# A minibinder against a Leptospira sialidase

A loop phenylalanine, its ring met by two binder helices, was the most distinctive residue of this site on the exo-alpha-sialidase of Leptospira brenneri. All structures and binding outcomes described here were computed, not measured in a laboratory.

Target sequence: MDDTPLPRLVDDLTSITFGKGVFVAVARSGIRQILVSWNGVDWFSYAGHDAGYWEEVHYANGLFIASASGGSGSRIMSSTDGLFWTSRIPTAPNPYKAIGFGNDTWVILATNGTLESRVQWATWKKN

Starting minibinder, 88 residues: DDEEDVERFFAVMREAIRNAESGEERRSIALQAAGFDDDPLRFIRRAAEILKELVTPEEYLATMEALVASYPGEQAERVRAIFEEVYQ

Structure prediction before any mutation:
Amino acid sequence: MDDTPLPRLVDDLTSITFGKGVFVAVARSGIRQILVSWNGVDWFSYAGHDAGYWEEVHYANGLFIASASGGSGSRIMSSTDGLFWTSRIPTAPNPYKAIGFGNDTWVILATNGTLESRVQWATWKKN
Amino acid sequence: DDEEDVERFFAVMREAIRNAESGEERRSIALQAAGFDDDPLRFIRRAAEILKELVTPEEYLATMEALVASYPGEQAERVRAIFEEVYQ
Repeated sequence: MDDTPLPRLVDDLTSITFGKGVFVAVARSGIRQILVSWNGVDWFSYAGHDAGYWEEVHYANGLFIASASGGSGSRIMSSTDGLFWTSRIPTAPNPYKAIGFGNDTWVILATNGTLESRVQWATWKKN
Repeated sequence: DDEEDVERFFAVMREAIRNAESGEERRSIALQAAGFDDDPLRFIRRAAEILKELVTPEEYLATMEALVASYPGEQAERVRAIFEEVYQ
């Protein structure tokens, strides 16, 4: 059997990052859309997050942020450990994708016609 | 090694529960932990023991009910039985 250690229900892996000693990847489809690995070889997946079309995950400044381009739940989630995630409510249900961090500011850009869409959630950068 | 990764997972869960600022956040952490493996019974006792140690009895029972509701029949009953056994 040529099974991989990745979950059998994961499809369309979209983004990977590293922080807090753990690799974290997200998927655009499937039931178990968060994947984690401490060594980059053995991967575990799980559910318990909002369903969505997860597009990017980014680690910076002690925080993981993930963005989704669609789905019925909130399309932004954050984590301080890469394993346990908190849903974040954006100002509008845009098709979020690109994530950047600079000058203590998170920026998440949507693909819906402009690159001017920007969301900043100051409450996750400390406390 | 699978066992080492399991221990890392639960160390992170324990710390996340300690750092949480509300009962809702702690329940959310516990619900996410149960989804870590394909077989929820593999991790359920250890998660229940952590919850018993770190959350209120009210939060423990609320989390049990939420988990039971998320699984089909026989698995739900096994989850409930484990949580009830640990609660004692």

The binder's first two helices surrounded that ring, target Phe84, while the loop after helix 2 lay against target Trp38, Phe44 and Tyr46. Below, residues belong to the binder unless assigned to the target.

## Candidate 1: V12P+I29N+D37A

Val12 in helix 1 rested on target Asp81, Leu83 and Phe84, and Ile29 in helix 2 shared that ring. Loop residue Asp37 grazed target Arg32 and Ser45. The mutations were predicted to be strongly deleterious, leaving no reliable binding mode. Proline probably distorted the helix, and asparagine may have been too polar for the ring.

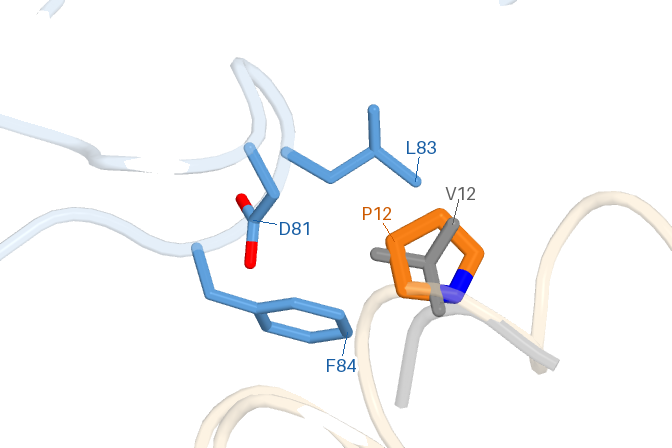
V12P overlaid on the earlier pose, with the old side chain gray, the new one orange and target Asp81, Leu83 and Phe84 blue. Dashes in these pictures mark polar contacts in a single prediction; some don't hold up in repeat predictions, and the text doesn't count them.

## Candidate 2: R8M+V12L+I29L

Arg8 in helix 1 lay against target Trp38, while Val12 and Ile29 flanked target Phe84. Predicted affinity was far lower, and the binder's placement became uncertain. Both leucines preserved hydrophobicity, so altered shape or the lost arginine charge may have mattered.

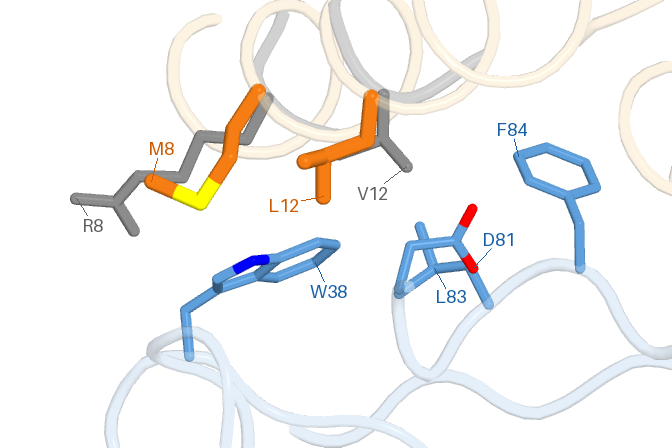
V12L and R8M overlaid on the earlier pose, near target Trp38, Leu83 and Phe84.

## Candidate 3: F9W+I29V+Q32K

All three original residues touched target Phe84, and Gln32 in helix 2 also hydrogen-bonded to the backbone of target Trp85. This candidate was expected to be a much weaker binder. No dependable complex emerged, perhaps because tryptophan crowded the site, valine underfilled it, or lysine could not mimic the amide.

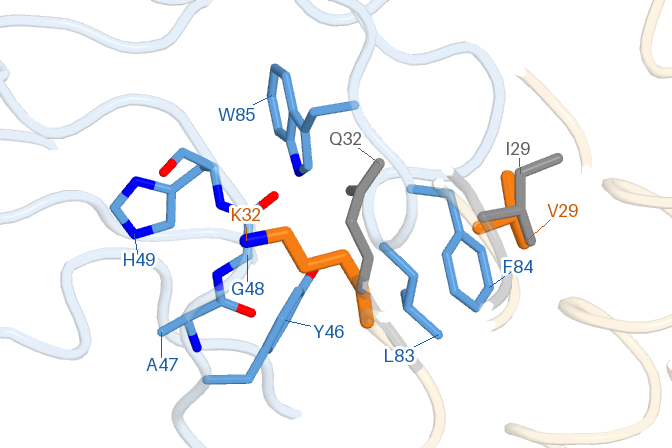
Q32K and I29V overlaid on the earlier pose, beside target Gly48, Phe84 and Trp85.

## Candidate 4: D2F+R8I+F36D

Asp2 in helix 1 brushed target Phe44, Arg8 met target Trp38, and loop residue Phe36 nestled among target Trp38, Phe44 and Tyr46. The combination was computed to be highly unfavorable, with no well-defined interface. Placing a carboxylate among aromatic rings plausibly contributed.

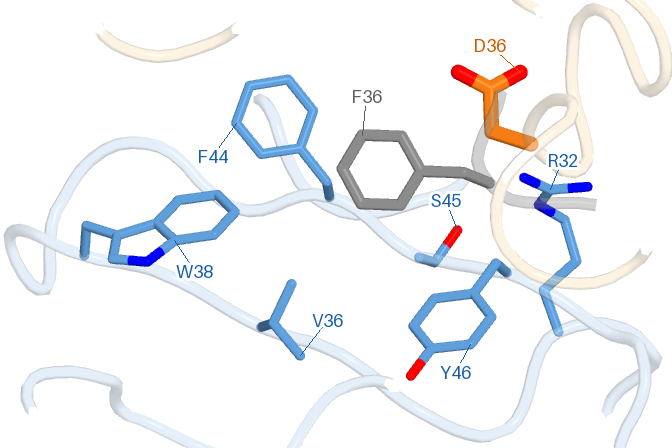
F36D overlaid on the earlier pose, among target Trp38, Phe44 and Tyr46.

## Candidate 5: D2Y+G35N+F36Y

Asp2 skimmed target Phe44, and Phe36 occupied the aromatic patch. Gly35, ending helix 2, hydrogen-bonded through its backbone to target Arg32 and Ala47. These mutations were predicted to improve binding, and all three entered the working design.

Tyr2 now lay against target Phe44. Asn35 kept the backbone bonds and, along with Gln32, reached target Tyr46. Tyr36 gave up target Trp38 and Arg32 but contacted target Phe44, Ser45 and Tyr46 and hydrogen-bonded to the backbone of target Leu83. Broader packing and a ring with a polar anchor probably helped, though no mutation was tested alone.

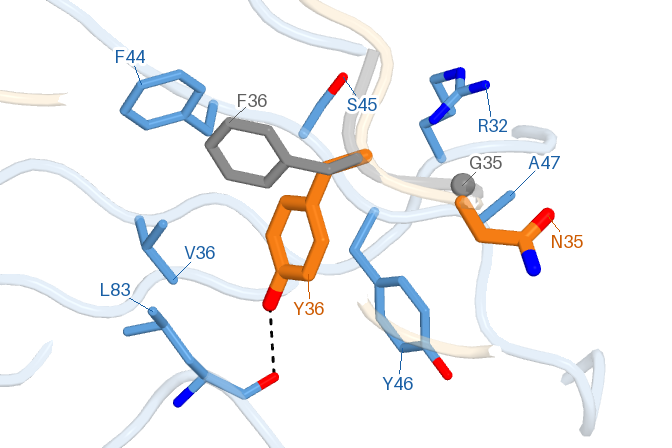
F36Y and G35N with target Arg32, Phe44, Tyr46, Ala47 and Leu83.

## Candidate 6: D5N+R8M+F43A

Asp5 in helix 1 touched target Trp38 and Phe44, close to the like-charged target Asp42. Arg8 met target Trp38, and Phe43 in helix 3 met target Phe44. Predicted affinity was far lower than for the working design.

Asn5 left target Trp38 and hydrogen-bonded to target Tyr46, while Met8 kept the tryptophan contact. Ala43 and Tyr36 lost target Phe44, and Gln32 and Asn35 slipped off target Tyr46. Thinner aromatic packing apparently outweighed the new contacts and any relief of charge repulsion.

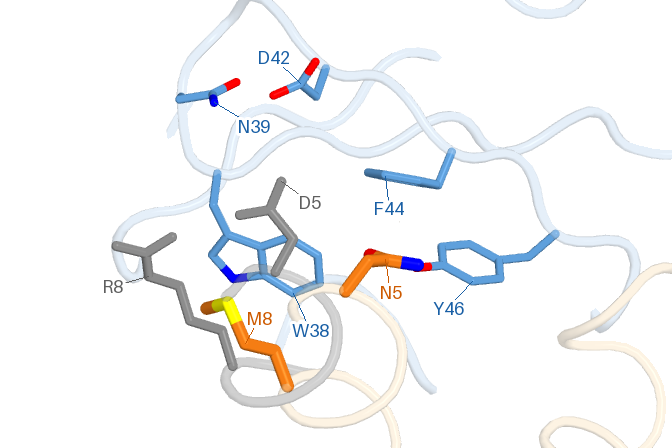
D5N and R8M near target Trp38, Asp42, Phe44 and Tyr46.

## Candidate 7: V12I+A16V+F43M

Val12 and Ala16, a helical turn apart, both faced target Phe84, while Phe43 touched target Phe44. The set was predicted to impair binding severely and gave no trustworthy arrangement. There may have been too little room around target Phe84 for two larger, branched side chains.

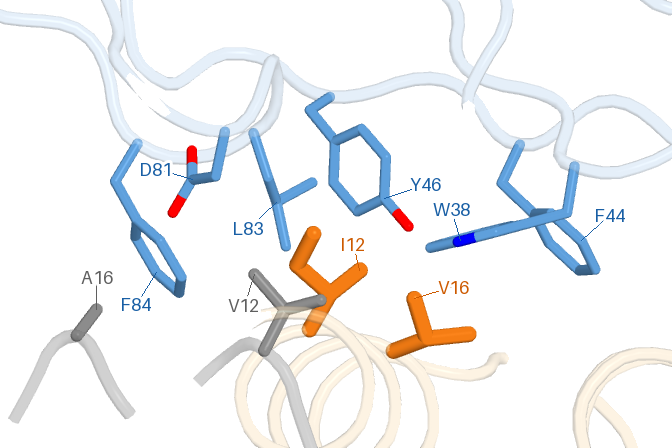
V12I and A16V beside target Asp81, Leu83 and Phe84.

## Candidate 8: V6I+R8T+I29G

Val6 in helix 1, Arg8 and Ile29 contacted target Phe44, Trp38 and Phe84, respectively. A much weaker binder was expected, and its position was unresolved. Glycine removed a packing side chain and, like threonine, could have destabilized its helix.

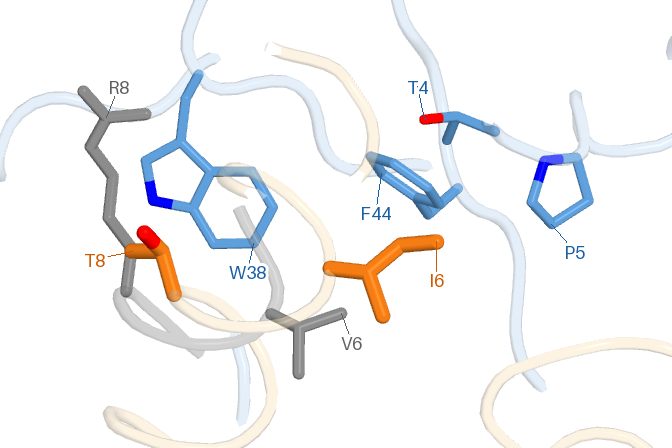
V6I and R8T near target Trp38 and Phe44.

## Candidate 9: Y36R+D37V+D38P

In the loop, Tyr36 lay across target Phe44, Ser45 and Tyr46, Asp37 shared a backbone hydrogen bond with target Ser45, and Asp38 had no lasting partner. The change was computed to be unfavorable.

The binder shifted. Arg36 touched target Tyr46 and bonded to the backbones of target Ala47 and Leu83, and Pro38 reached target Phe44. However, Val37 disengaged, Gln32 lost packing against target Tyr46 and Trp85, and Asn35 lost its bond to target Arg32. The reshaped loop seemed to pull helix 2 out of place.

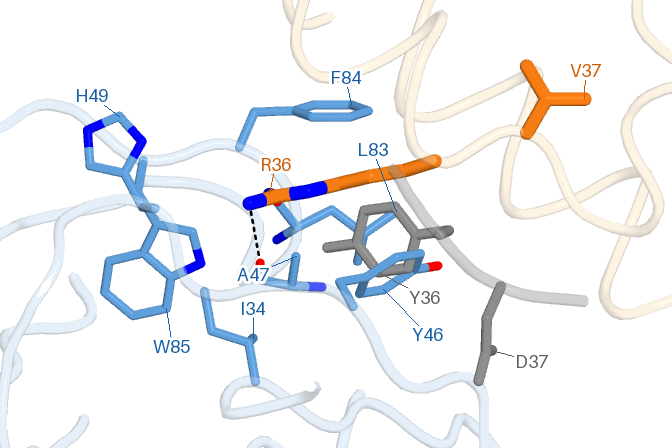
Y36R and D37V with target Tyr46, Ala47 and Leu83.

## Candidate 10: E25A+N35D+D37G

Glu25 in helix 2 lightly touched target Lys126, while the backbones of Asn35 and Asp37 paired with those of target Ala47 and Ser45. The mutations were predicted to be very deleterious, with no credible docking. A new charge beside target Tyr46 and a looser loop may have disrupted that pairing.

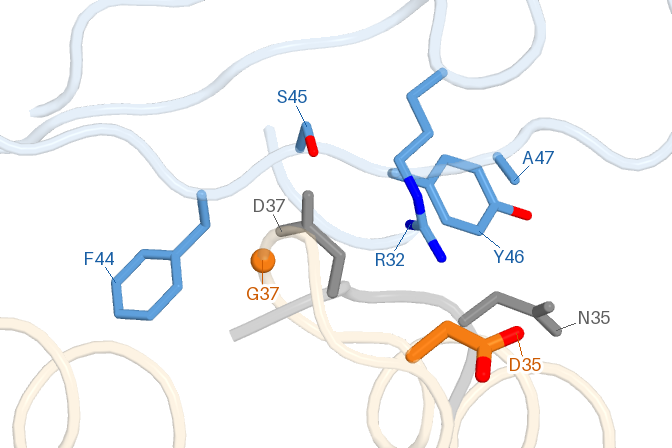
N35D and D37G overlaid on the earlier pose, along target Ser45, Tyr46 and Ala47.

## Candidate 11: D5M+R8M+M13E

Asp5 and Arg8 leaned on target Trp38, and Met13, further along helix 1, on target Phe84. Binding was predicted to be greatly impaired, and no clear interface formed. Glutamate would likely have been costly to bury against the phenyl ring.

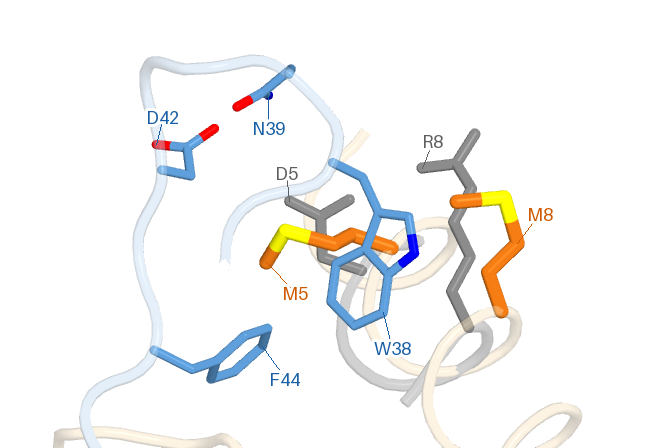
D5M and R8M overlaid on the earlier pose, near target Trp38, Asp42 and Phe44.

## Candidate 12: Y2H+F9A+F43E

Tyr2 and Phe43 touched target Phe44, while Phe9 in helix 1 spanned target Trp38, Leu83 and Phe84. This candidate was computed to be strongly unfavorable and could not be placed reliably. Smaller or charged replacements probably stripped hydrophobic cover from both parts of the site.

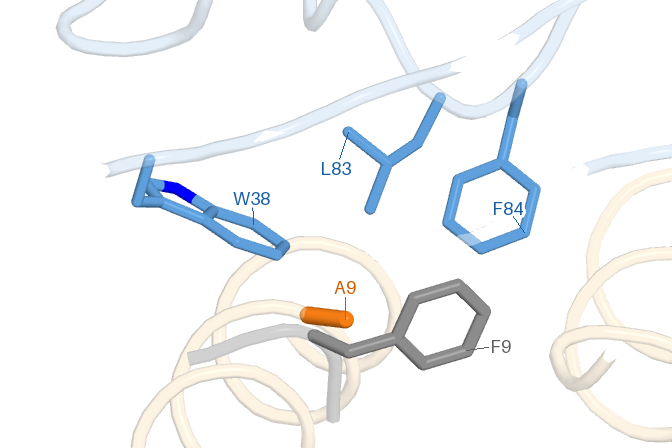
F9A overlaid on the earlier pose, facing target Trp38, Leu83 and Phe84.

## Candidate 13: V12P+F43A+Q75E

Val12 sat against target Asp81, Leu83 and Phe84, and Phe43 against target Phe44. Gln75 in helix 5 made no persistent contact. Predicted affinity was much lower, with the binding mode in doubt. Proline may again have disturbed helix 1, compounding the loss of an aromatic side chain.

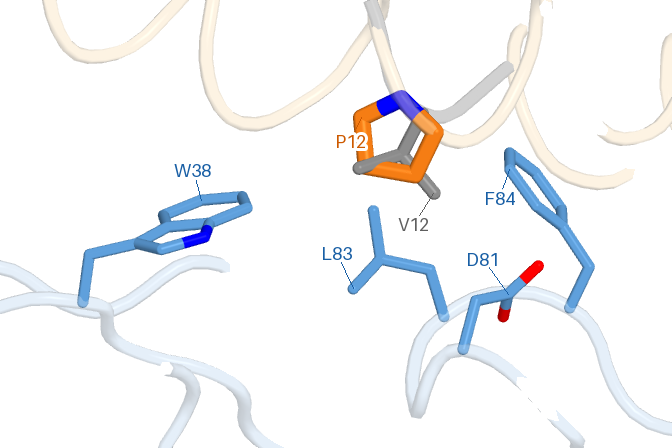
V12P overlaid on the earlier pose, by target Asp81, Leu83 and Phe84.

## Candidate 14: R8V+I29Y+Y36S

Arg8 contacted target Trp38, Ile29 met target Phe84, and Tyr36 linked the aromatic patch to the backbone of target Leu83. The result was expected to be a far weaker binder and lacked a convincing fit. Serine was presumably too short to make that link, and tyrosine possibly too bulky at position 29.

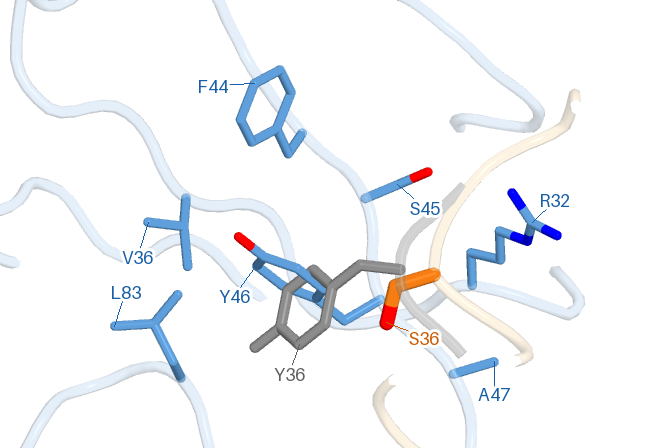
Y36S among target Phe44, Ser45, Tyr46 and Leu83.

## Candidate 15: D5N+R8I+E25D

Asp5 and Arg8 bordered target Trp38, and Glu25 just reached target Lys126. The trio was predicted to be highly deleterious. Without a dependable complex, contacts could not explain the size of the loss, although branched isoleucine may have followed the indole ring less well than arginine did.

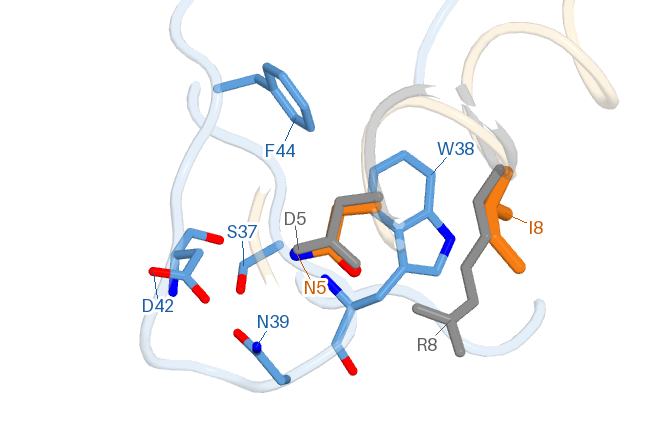
D5N and R8I overlaid on the earlier pose, beside target Trp38, Asp42 and Phe44.

## Candidate 16: V6L+N19D+D38L

Val6 touched target Phe44, whereas Asn19 in helix 1 and Asp38 in the loop had no regular partners. The mutations were predicted to be beneficial and were carried forward.

Leu38 settled against target Phe44, and neighboring Asp37 gained packing on target Phe44 and Ser45. Leu6 only grazed the ring, and Asp19 remained unengaged. Exchanging a loop charge for a hydrophobic contact was a plausible explanation, but D38L was not tested separately.

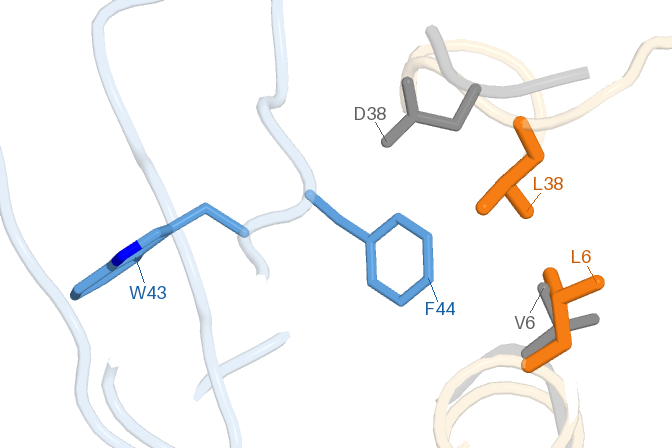
D38L and V6L with target Trp43 and Phe44.

## The final design and what the predictions favored

Candidate 16 was the best overall, combining D2Y+G35N+F36Y with V6L+N19D+D38L. Its predicted affinity was far higher than the starting design's, and its interface was modelled with confidence.

Final sequence: DYEEDLERFFAVMREAIRDAESGEERRSIALQAANYDLDPLRFIRRAAEILKELVTPEEYLATMEALVASYPGEQAERVRAIFEEVYQ

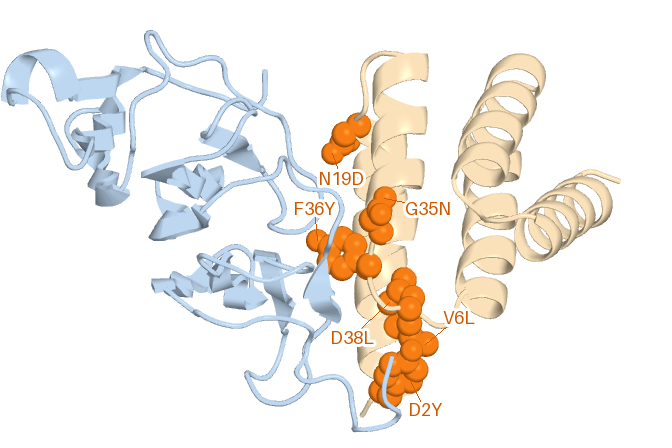
The final complex, with the target pale blue, the binder pale orange and side chains that differ from the start as orange spheres.

The predictions favored a closely fitted hydrophobic cradle for target Phe84, built from Phe9, Val12, Met13, Ala16, Ile29 and Ala33, with Gln32 bonding to the backbone of target Trp85. They also favored aromatic or aliphatic cover for target Phe44, supplied by Tyr2, Tyr36 and Leu38, and a ring at position 36 able to hydrogen-bond to the backbone of target Leu83. Asn35 and Asp37 provided backbone pairing with target Ala47 and Ser45, while Asp5, Arg8 and Phe9 covered target Trp38. At the rim, Glu21 hydrogen-bonded to target Asn127 and Glu25 formed a salt bridge with target Lys126.

The predictions disfavored combinations that put proline or glycine in the contact helices, resized the cradle or made it polar, removed the ring at position 36, or replaced Arg8 or Phe43. Because mutations always came in threes, these warnings applied more firmly to the combinations than to any single position.